Fitting a nanobody to a charged surface of ribosomal protein bS6

A surface crowded with charged side chains poses an awkward chemical problem. Water already solvates such groups well, so a binder must replace the hydrogen bonds it displaces while finding nonpolar surface to bury. The target here was small ribosomal subunit protein bS6 from Candidatus Glassbacteria, rich in arginine, lysine and glutamate, and the binder was a nanobody. All structures and changes in binding came from computation, not measurement.

The target sequence was: MKKYEIVLLLDPTIGDSDIEAAFESVLEILRGQGTEIIQSETLDWGKRKLAYPVKKKETAYYRIFRFNAKTQVIGEIERRLRIDERVLRSMIVLYDPDAEKPIKPAEAKE

The starting nanobody was: QVQLQESGGGLVQAGGSLRLSCAASGNILRTSFMGWYRQAPGKEREFVAAIGIRGRTEYADSVKGRFTISRDNAKNTVYLQMNSLKPEDTAVYYCASLTRNYWGQGTQVTVSS

Predicted structure:
């Protein structure tokens, strides 16, 4: 088991009434592969303006999950998320606590 | 309470075609992306094809150009059209909800030379 972080950007046109079901679908995908979601470390940034358009969208629902999983299931998770048309972008990386050392925010003003 | 039931498997000669169906109970297709996997004797289950809620598809390299996944939401059914079948396509084919991780019981496809 290793610790991972997934960054999810979901399509803003899903609408507020459906967005929680969409994120729950991602959690079901992760749990179905035997992952352990670390719920206390979930970061919900809400609907945010993107620094650049992704798939022609200028906003997205932005959420970060951290979870423990066997490395061999990551490829299947990525496949399932790639097929989910509600997902504008997903990125799974190994979680490295040392990478949390002070790093300046990349957010540009304006 | 969700059930997935595959059908349309059978024996077919190499070069032939077969169409698998996956009937779902309930309205699962409106909220689920679906897939087909297969497992040959002595091998691990492998990905074959997937289709998203709005129709985006993905295929394993070994079946691209020969297999086509489709969905009919009105009939609550997913299909796998298999053309130019080869003996190495012989396997039990499983339908799955990739959103909910539900699996069917499987249907046998046997391709004879």
């Amino acid at each position: 088991m290793k610790k991972y972080e997934i960054v999810l950007l979901l399509d803003p046109t899903i609408g507020d009434s459906d967005i929680e079901a969409a994120f729950e679908s991602v959690l079901e995908i992760l749990r179905g592969q035997g992952t352990e979601i670390i719920q206390s470390e979930t970061l919900d940034w809400g609907k945010r303006k993107l620094a650049y358009p992704v798939k022609k969208k200028e906003t997205a629902y932005y959420r970060i999950f951290r979870f423990n999983a066997k490395t061999q299931v990551i490829g299947e998770i990525e496949r399932r998320l790639r097929i989910d048309e509600r997902v504008l972008r997903s990125m799974i990386v190994l979680y490295d606590p040392d990478a949390e050392k002070p790093i300046k925010p990349a957010e540009a003003k304006e | 309470q969700v059930q997935l039931q595959e059908s349309g498997g059978g024996l077919v000669q190499a070069g032939g075609s077969l169409r698998l169906s996956c009937a779902a109970s309930g309205n699962i297709l409106r909220t689920s992306f679906m897939g087909w996997y297969r497992q040959a004797p002595g091998k691990e289950r492998e990905f074959v094809a997937a289709i998203g809620i709005r129709g985006r598809t993905e295929y394993a390299d070994s079946v691209k150009g020969r297999f086509t996944i489709s969905r009919d939401n009105a009939k609550n059914t997913v299909y796998l059209q298999m053309n130019s079948l080869k003996p190495e396509d012989t396997a039990v084919y499983y339908c799955a909800s990739l959103t909910r991780n539900y699996w069917g019981q499987g249907t046998q496809v046997t391709v004879s030379s």

Residues were numbered sequentially along each chain, not by an antibody scheme. Each variant was compared with the template, the best design up to that point.

The first variant, I51L+I53V, altered two isoleucines in the binder's CDR2 loop. The starting template could not be placed reliably on the target, so none of its residues had known partners. For this variant, the predicted affinity declined. Its placement was also uncertain, leaving the cost of these conservative mutations unexplained.

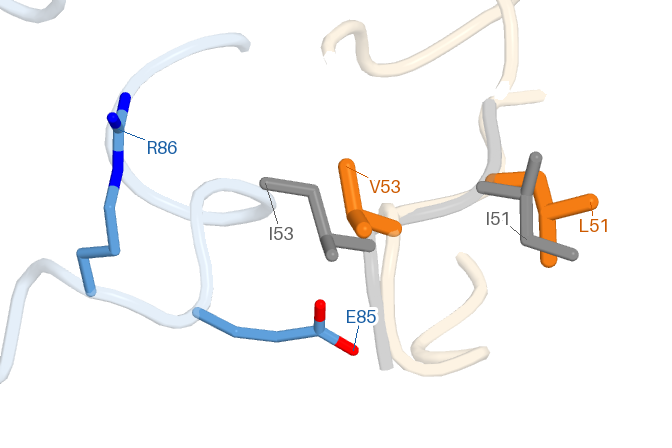
I51L+I53V near target Glu85 and Arg86, with old side chains in gray, new ones in orange and target residues in blue. Here and below, any dashes link polar atoms that lie close in one sampled model; some don't hold up in repeat predictions, and the text doesn't count them.

T99L+N101P changed two polar residues in CDR3. In silico, the pair lowered affinity for the target, and no dependable binding mode emerged. Proline restricts the backbone and removes a hydrogen-bond donor, but its effect could not be separated from that of the leucine.

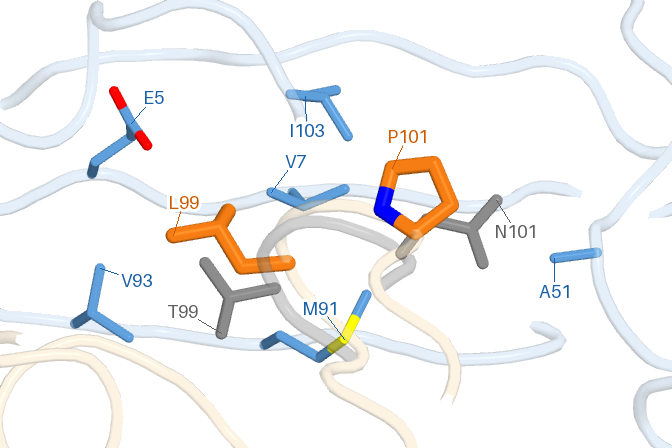
T99L+N101P, with the old binder laid onto the new pose, near target Glu5, Val7, Met91 and Val93.

E58D+N101S shortened an acid in CDR2 and an amide in CDR3. It was a predicted loss for binding. Shorter polar groups might have fallen out of reach of partners, although the model was too uncertain to show this.

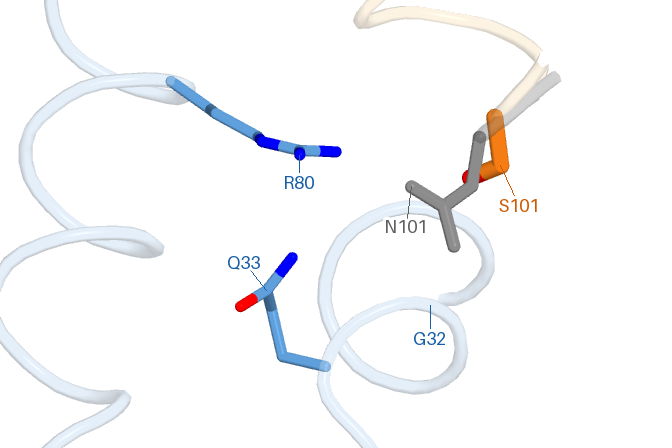
N101S with target Gly32, Gln33 and Arg80.

L98F+R100H put rings in place of the CDR3 residues Leu98 and Arg100. The computed outcome was a less stable complex. With the orientation still unresolved, neither ring could be singled out.

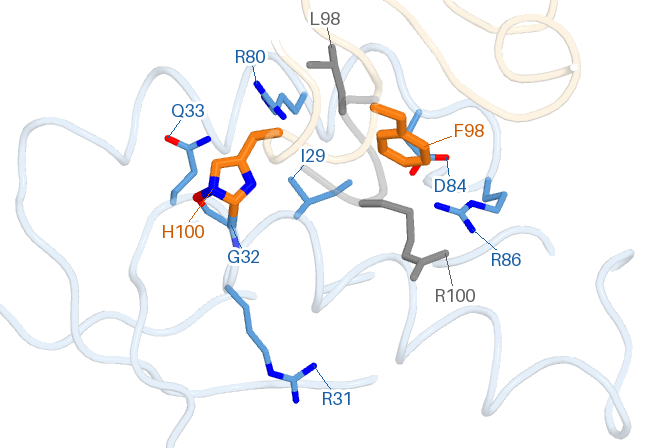
L98F+R100H with target residues including Ile29, Gly32, Arg80 and Asp84.

R54Y exchanged a positive CDR2 side chain, of unknown contacts, for an aromatic one. The predicted affinity held about steady. Tyr54 lay against target Glu85 and hydrogen-bonded to it through the binder backbone, a bond that needs no particular side chain. The mutation was not retained.

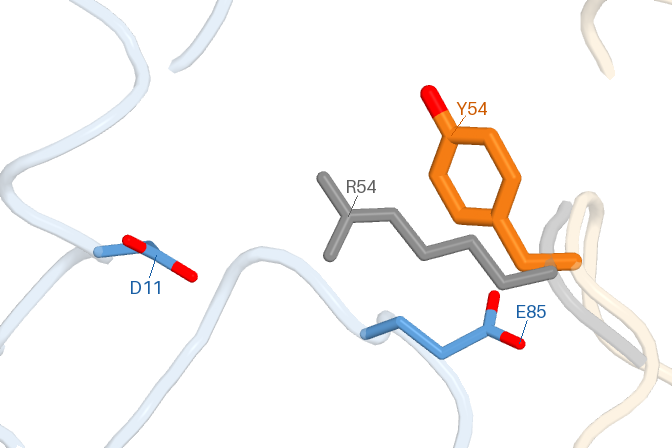
R54Y with target Asp11 and Glu85.

G52A+E58F added a methyl group at one CDR2 position and replaced a carboxylate with a phenyl ring at another. In silico, these mutations weakened binding. The extra nonpolar surface produced no trustworthy interface from which to read a cause.

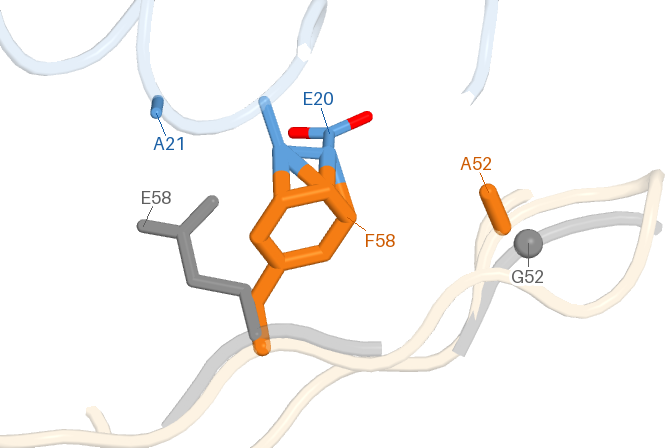
G52A+E58F, with the old binder laid onto the new pose, near target Glu20 and Ala21.

G52T+L98Y enlarged the same glycine together with Leu98 of CDR3. This was a loss for modelled binding, again without a settled orientation. The loop may have needed the flexibility of Gly52, but that residue was never mutated alone.

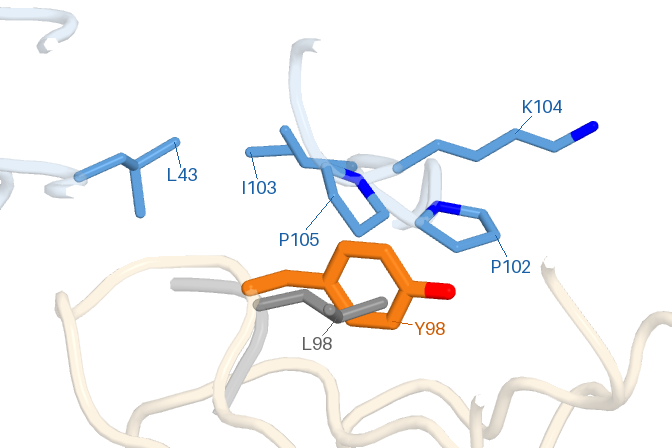
L98Y, with the old binder laid onto the new pose, near target Leu43 and Pro102 to Pro105.

R54Q+E58D removed a positive charge from CDR2 and shortened its acid. It left the predicted stability of the complex about unchanged and was set aside. No contacts could be assigned, but the result cautioned against blaming aspartate alone for the earlier E58D+N101S loss.

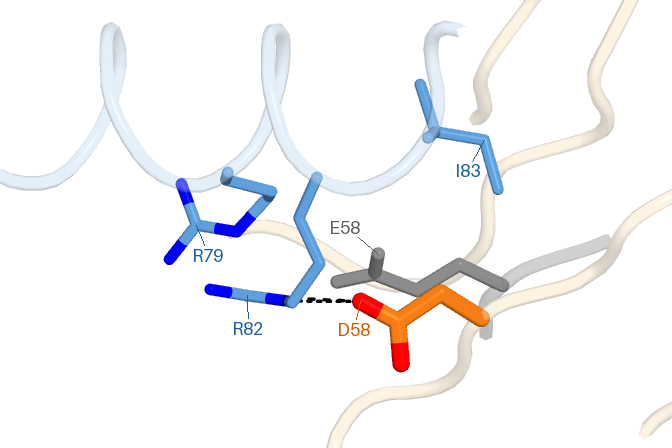
E58D with target Arg79, Arg82 and Ile83.

R54N placed a shorter amide at the arginine position. For this variant, the computed affinity fell, and the binding mode remained unclear. Since tyrosine and glutamine had been tolerated there, loss of charge was an unlikely explanation; the shortness or backbone preferences of asparagine may have mattered.

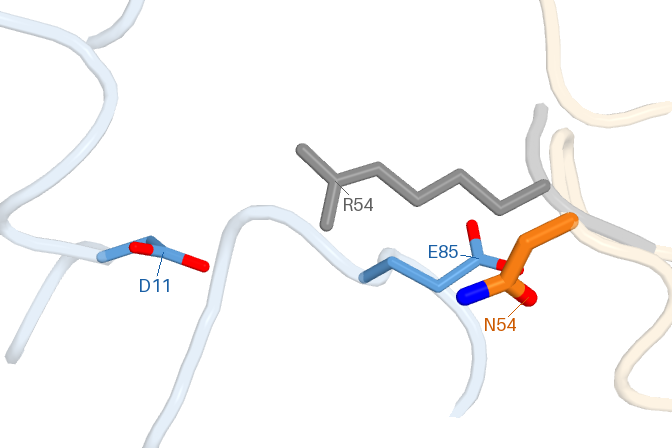
R54N with target Asp11 and Glu85.

A50V+G55I introduced branched side chains at two small CDR2 residues. In silico, affinity for the target dropped. Crowding or a distorted loop was plausible, though no reliable geometry was available to test either idea.

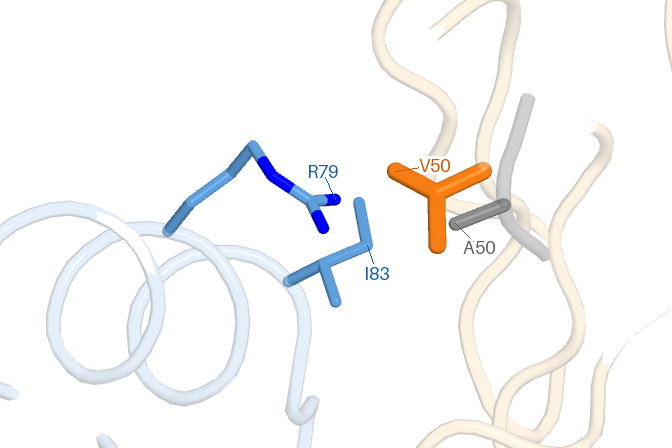
A50V with target Arg79 and Ile83.

T57W+R100Y replaced Thr57 of CDR2 and Arg100 of CDR3, neither with established partners, by aromatic residues. The pair was a predicted gain for binding and became the template. The nanobody now had a defined position, yet Trp57 only grazed target Ile83 and Tyr100 made no consistent contact. Direct contacts therefore explained little. The mutations may have favored a suitable loop conformation, and their contributions could not be separated.

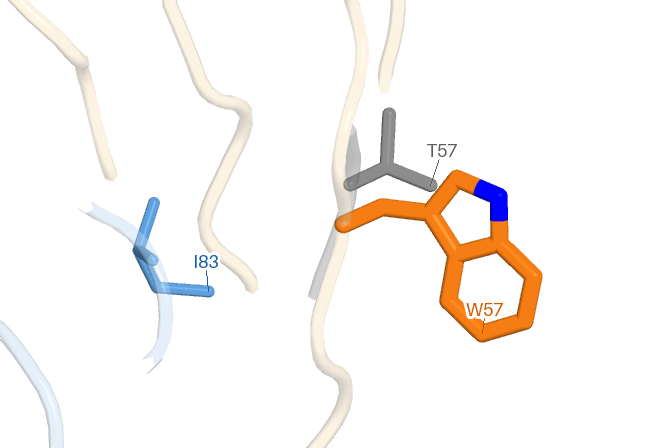
T57W with target Ile83.

T99V replaced a hydroxyl with a methyl group in CDR3, where the threonine had lightly brushed target Ser25, Glu28 and Ile29. The mutation strongly stabilized the modelled complex and was carried forward. Val99 rested on Ile29, and neighboring binder Tyr100 now lay against Glu28. Valine has nearly the shape of threonine, so it probably kept the fit while sparing a hydroxyl from burial beside a hydrocarbon. Leucine had been tried here only alongside proline and on the earlier template, so its own suitability remained open.

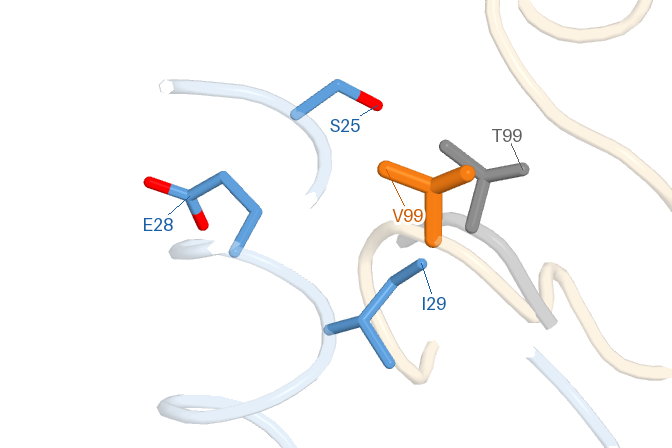
T99V with target Ser25, Glu28 and Ile29.

L98F was next tested alone. Binder Leu98 had lain against target Arg80 and hydrogen-bonded to it through its own backbone. For this variant, the predicted affinity declined sharply. Phe98 kept both interactions, so the contacts did not account for the loss. A broad, rigid ring may have fitted less comfortably than leucine, consistent with the earlier pairs containing phenylalanine or tyrosine here.

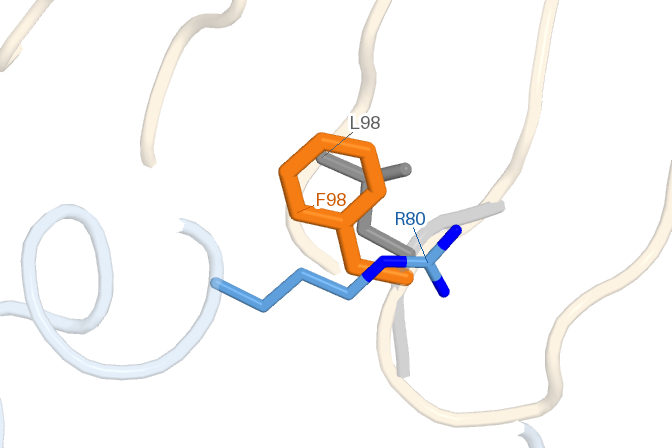
L98F with target Arg80.

F33G+I53F removed a ring from CDR1 and added one to CDR2. Binder Phe33 had touched target Ile29, Arg80, Ile83 and Asp84, while Ile53 had made a backbone hydrogen bond to Glu85. In silico, the pair raised affinity, and it became the template. Gly33 had no lasting contact, whereas Phe53 kept the backbone bond and leaned on target Arg86. Binder Thr31 gained a backbone hydrogen bond to Arg86, and Leu98 reached Ile83. Aromatic faces pair well with arginine, and removing Phe33 may have let the loops settle closer, but neither mutation was tested alone.

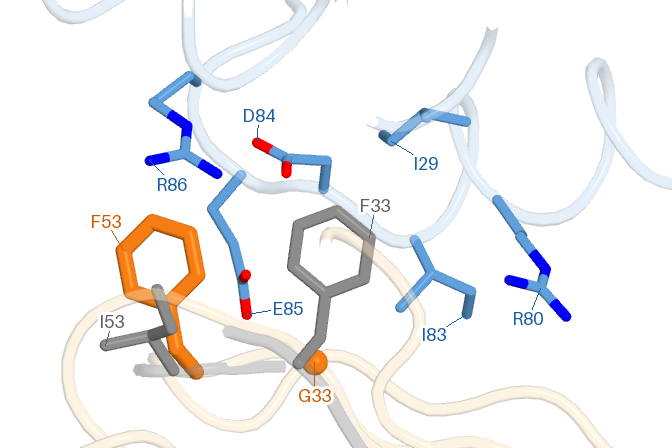
F33G+I53F with target Ile29, Arg80 and Ile83 to Arg86.

A50R+L98R placed arginines at two nonpolar binder positions. Ala50 and Leu98 had both touched target Ile83, and Leu98 had also kept its contact and backbone bond with Arg80. The pair was a large predicted loss for binding, and the nanobody no longer had a reliable placement. Long cations were probably ill suited to covering an isoleucine flanked by target Arg79, Arg80 and Arg82, although either mutation could have dominated.

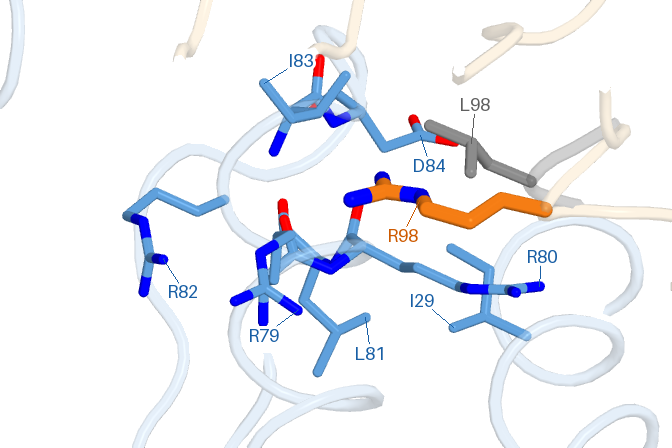
L98R, with the variant laid onto the earlier design's pose, near target Ile29 and Arg79 to Asp84.

N101Q lengthened a CDR3 amide by one methylene. Binder Asn101 had touched target Gly32 and hydrogen-bonded both to its backbone and to Arg80. The mutation destabilized the computed complex and was discarded. Gln101 preserved the Gly32 interactions but lost the bond to Arg80. Elsewhere, binder Tyr37 gained a hydrogen bond to Arg80, Glu58 met Arg79 and Val99 met Ser25, evidently without compensating. Asparagine seemed to have the length needed to bridge both partners, which also fitted the losses of the pairs containing serine or proline here.

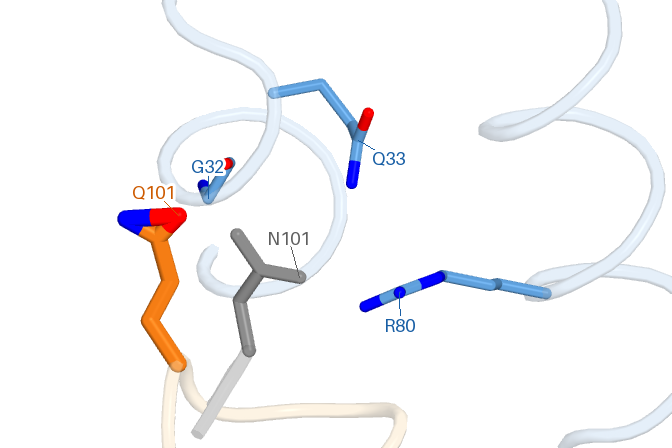
N101Q with target Gly32, Gln33 and Arg80.

The best design combined F33G+I53F+T57W+T99V+R100Y. It had a confidently modelled interface and was predicted to bind far better than the start.

Its sequence was: QVQLQESGGGLVQAGGSLRLSCAASGNILRTSGMGWYRQAPGKEREFVAAIGFRGRWEYADSVKGRFTISRDNAKNTVYLQMNSLKPEDTAVYYCASLVYNYWGQGTQVTVSS

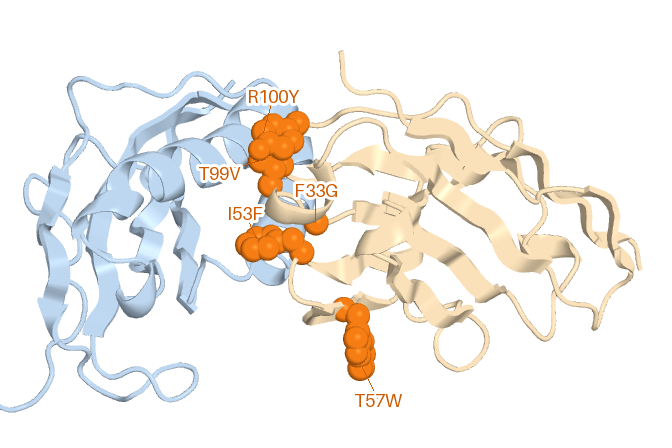
The whole final complex, with the target pale blue, the binder pale orange and side chains that differ from the start as orange spheres.

Taken together, the predictions favored compact nonpolar side chains over the target's two isoleucines: binder Val99 on Ile29, and Ala50 and Leu98 on Ile83. Valine at 99 gave the clearest isolated gain. Trp57 and Tyr100 arrived with a predicted improvement but had no steady contacts in the final model.

Around this center, the predictions favored polar groups with suitable reach. Binder Asn101 bridged target Gly32 and Arg80, and Glu58 formed salt bridges with Arg79 and Arg82. In the binder framework, Tyr37 hydrogen-bonded to Glu76 and Phe47 lay against Arg79. The binder backbone from 53 to 56 held target Glu85, while Arg56 bonded to the backbone of Arg82 and Asp84 despite lying near the like charge of Lys55. Target Arg86 was met by the Thr31 backbone and an aromatic ring at 53, favored together with glycine at 33.

The predictions argued against a ring at binder position 98, a longer amide at 101, asparagine at 54, and the pair of arginines at 50 and 98. More tentatively, they favored leaving Gly52 and Gly55 small.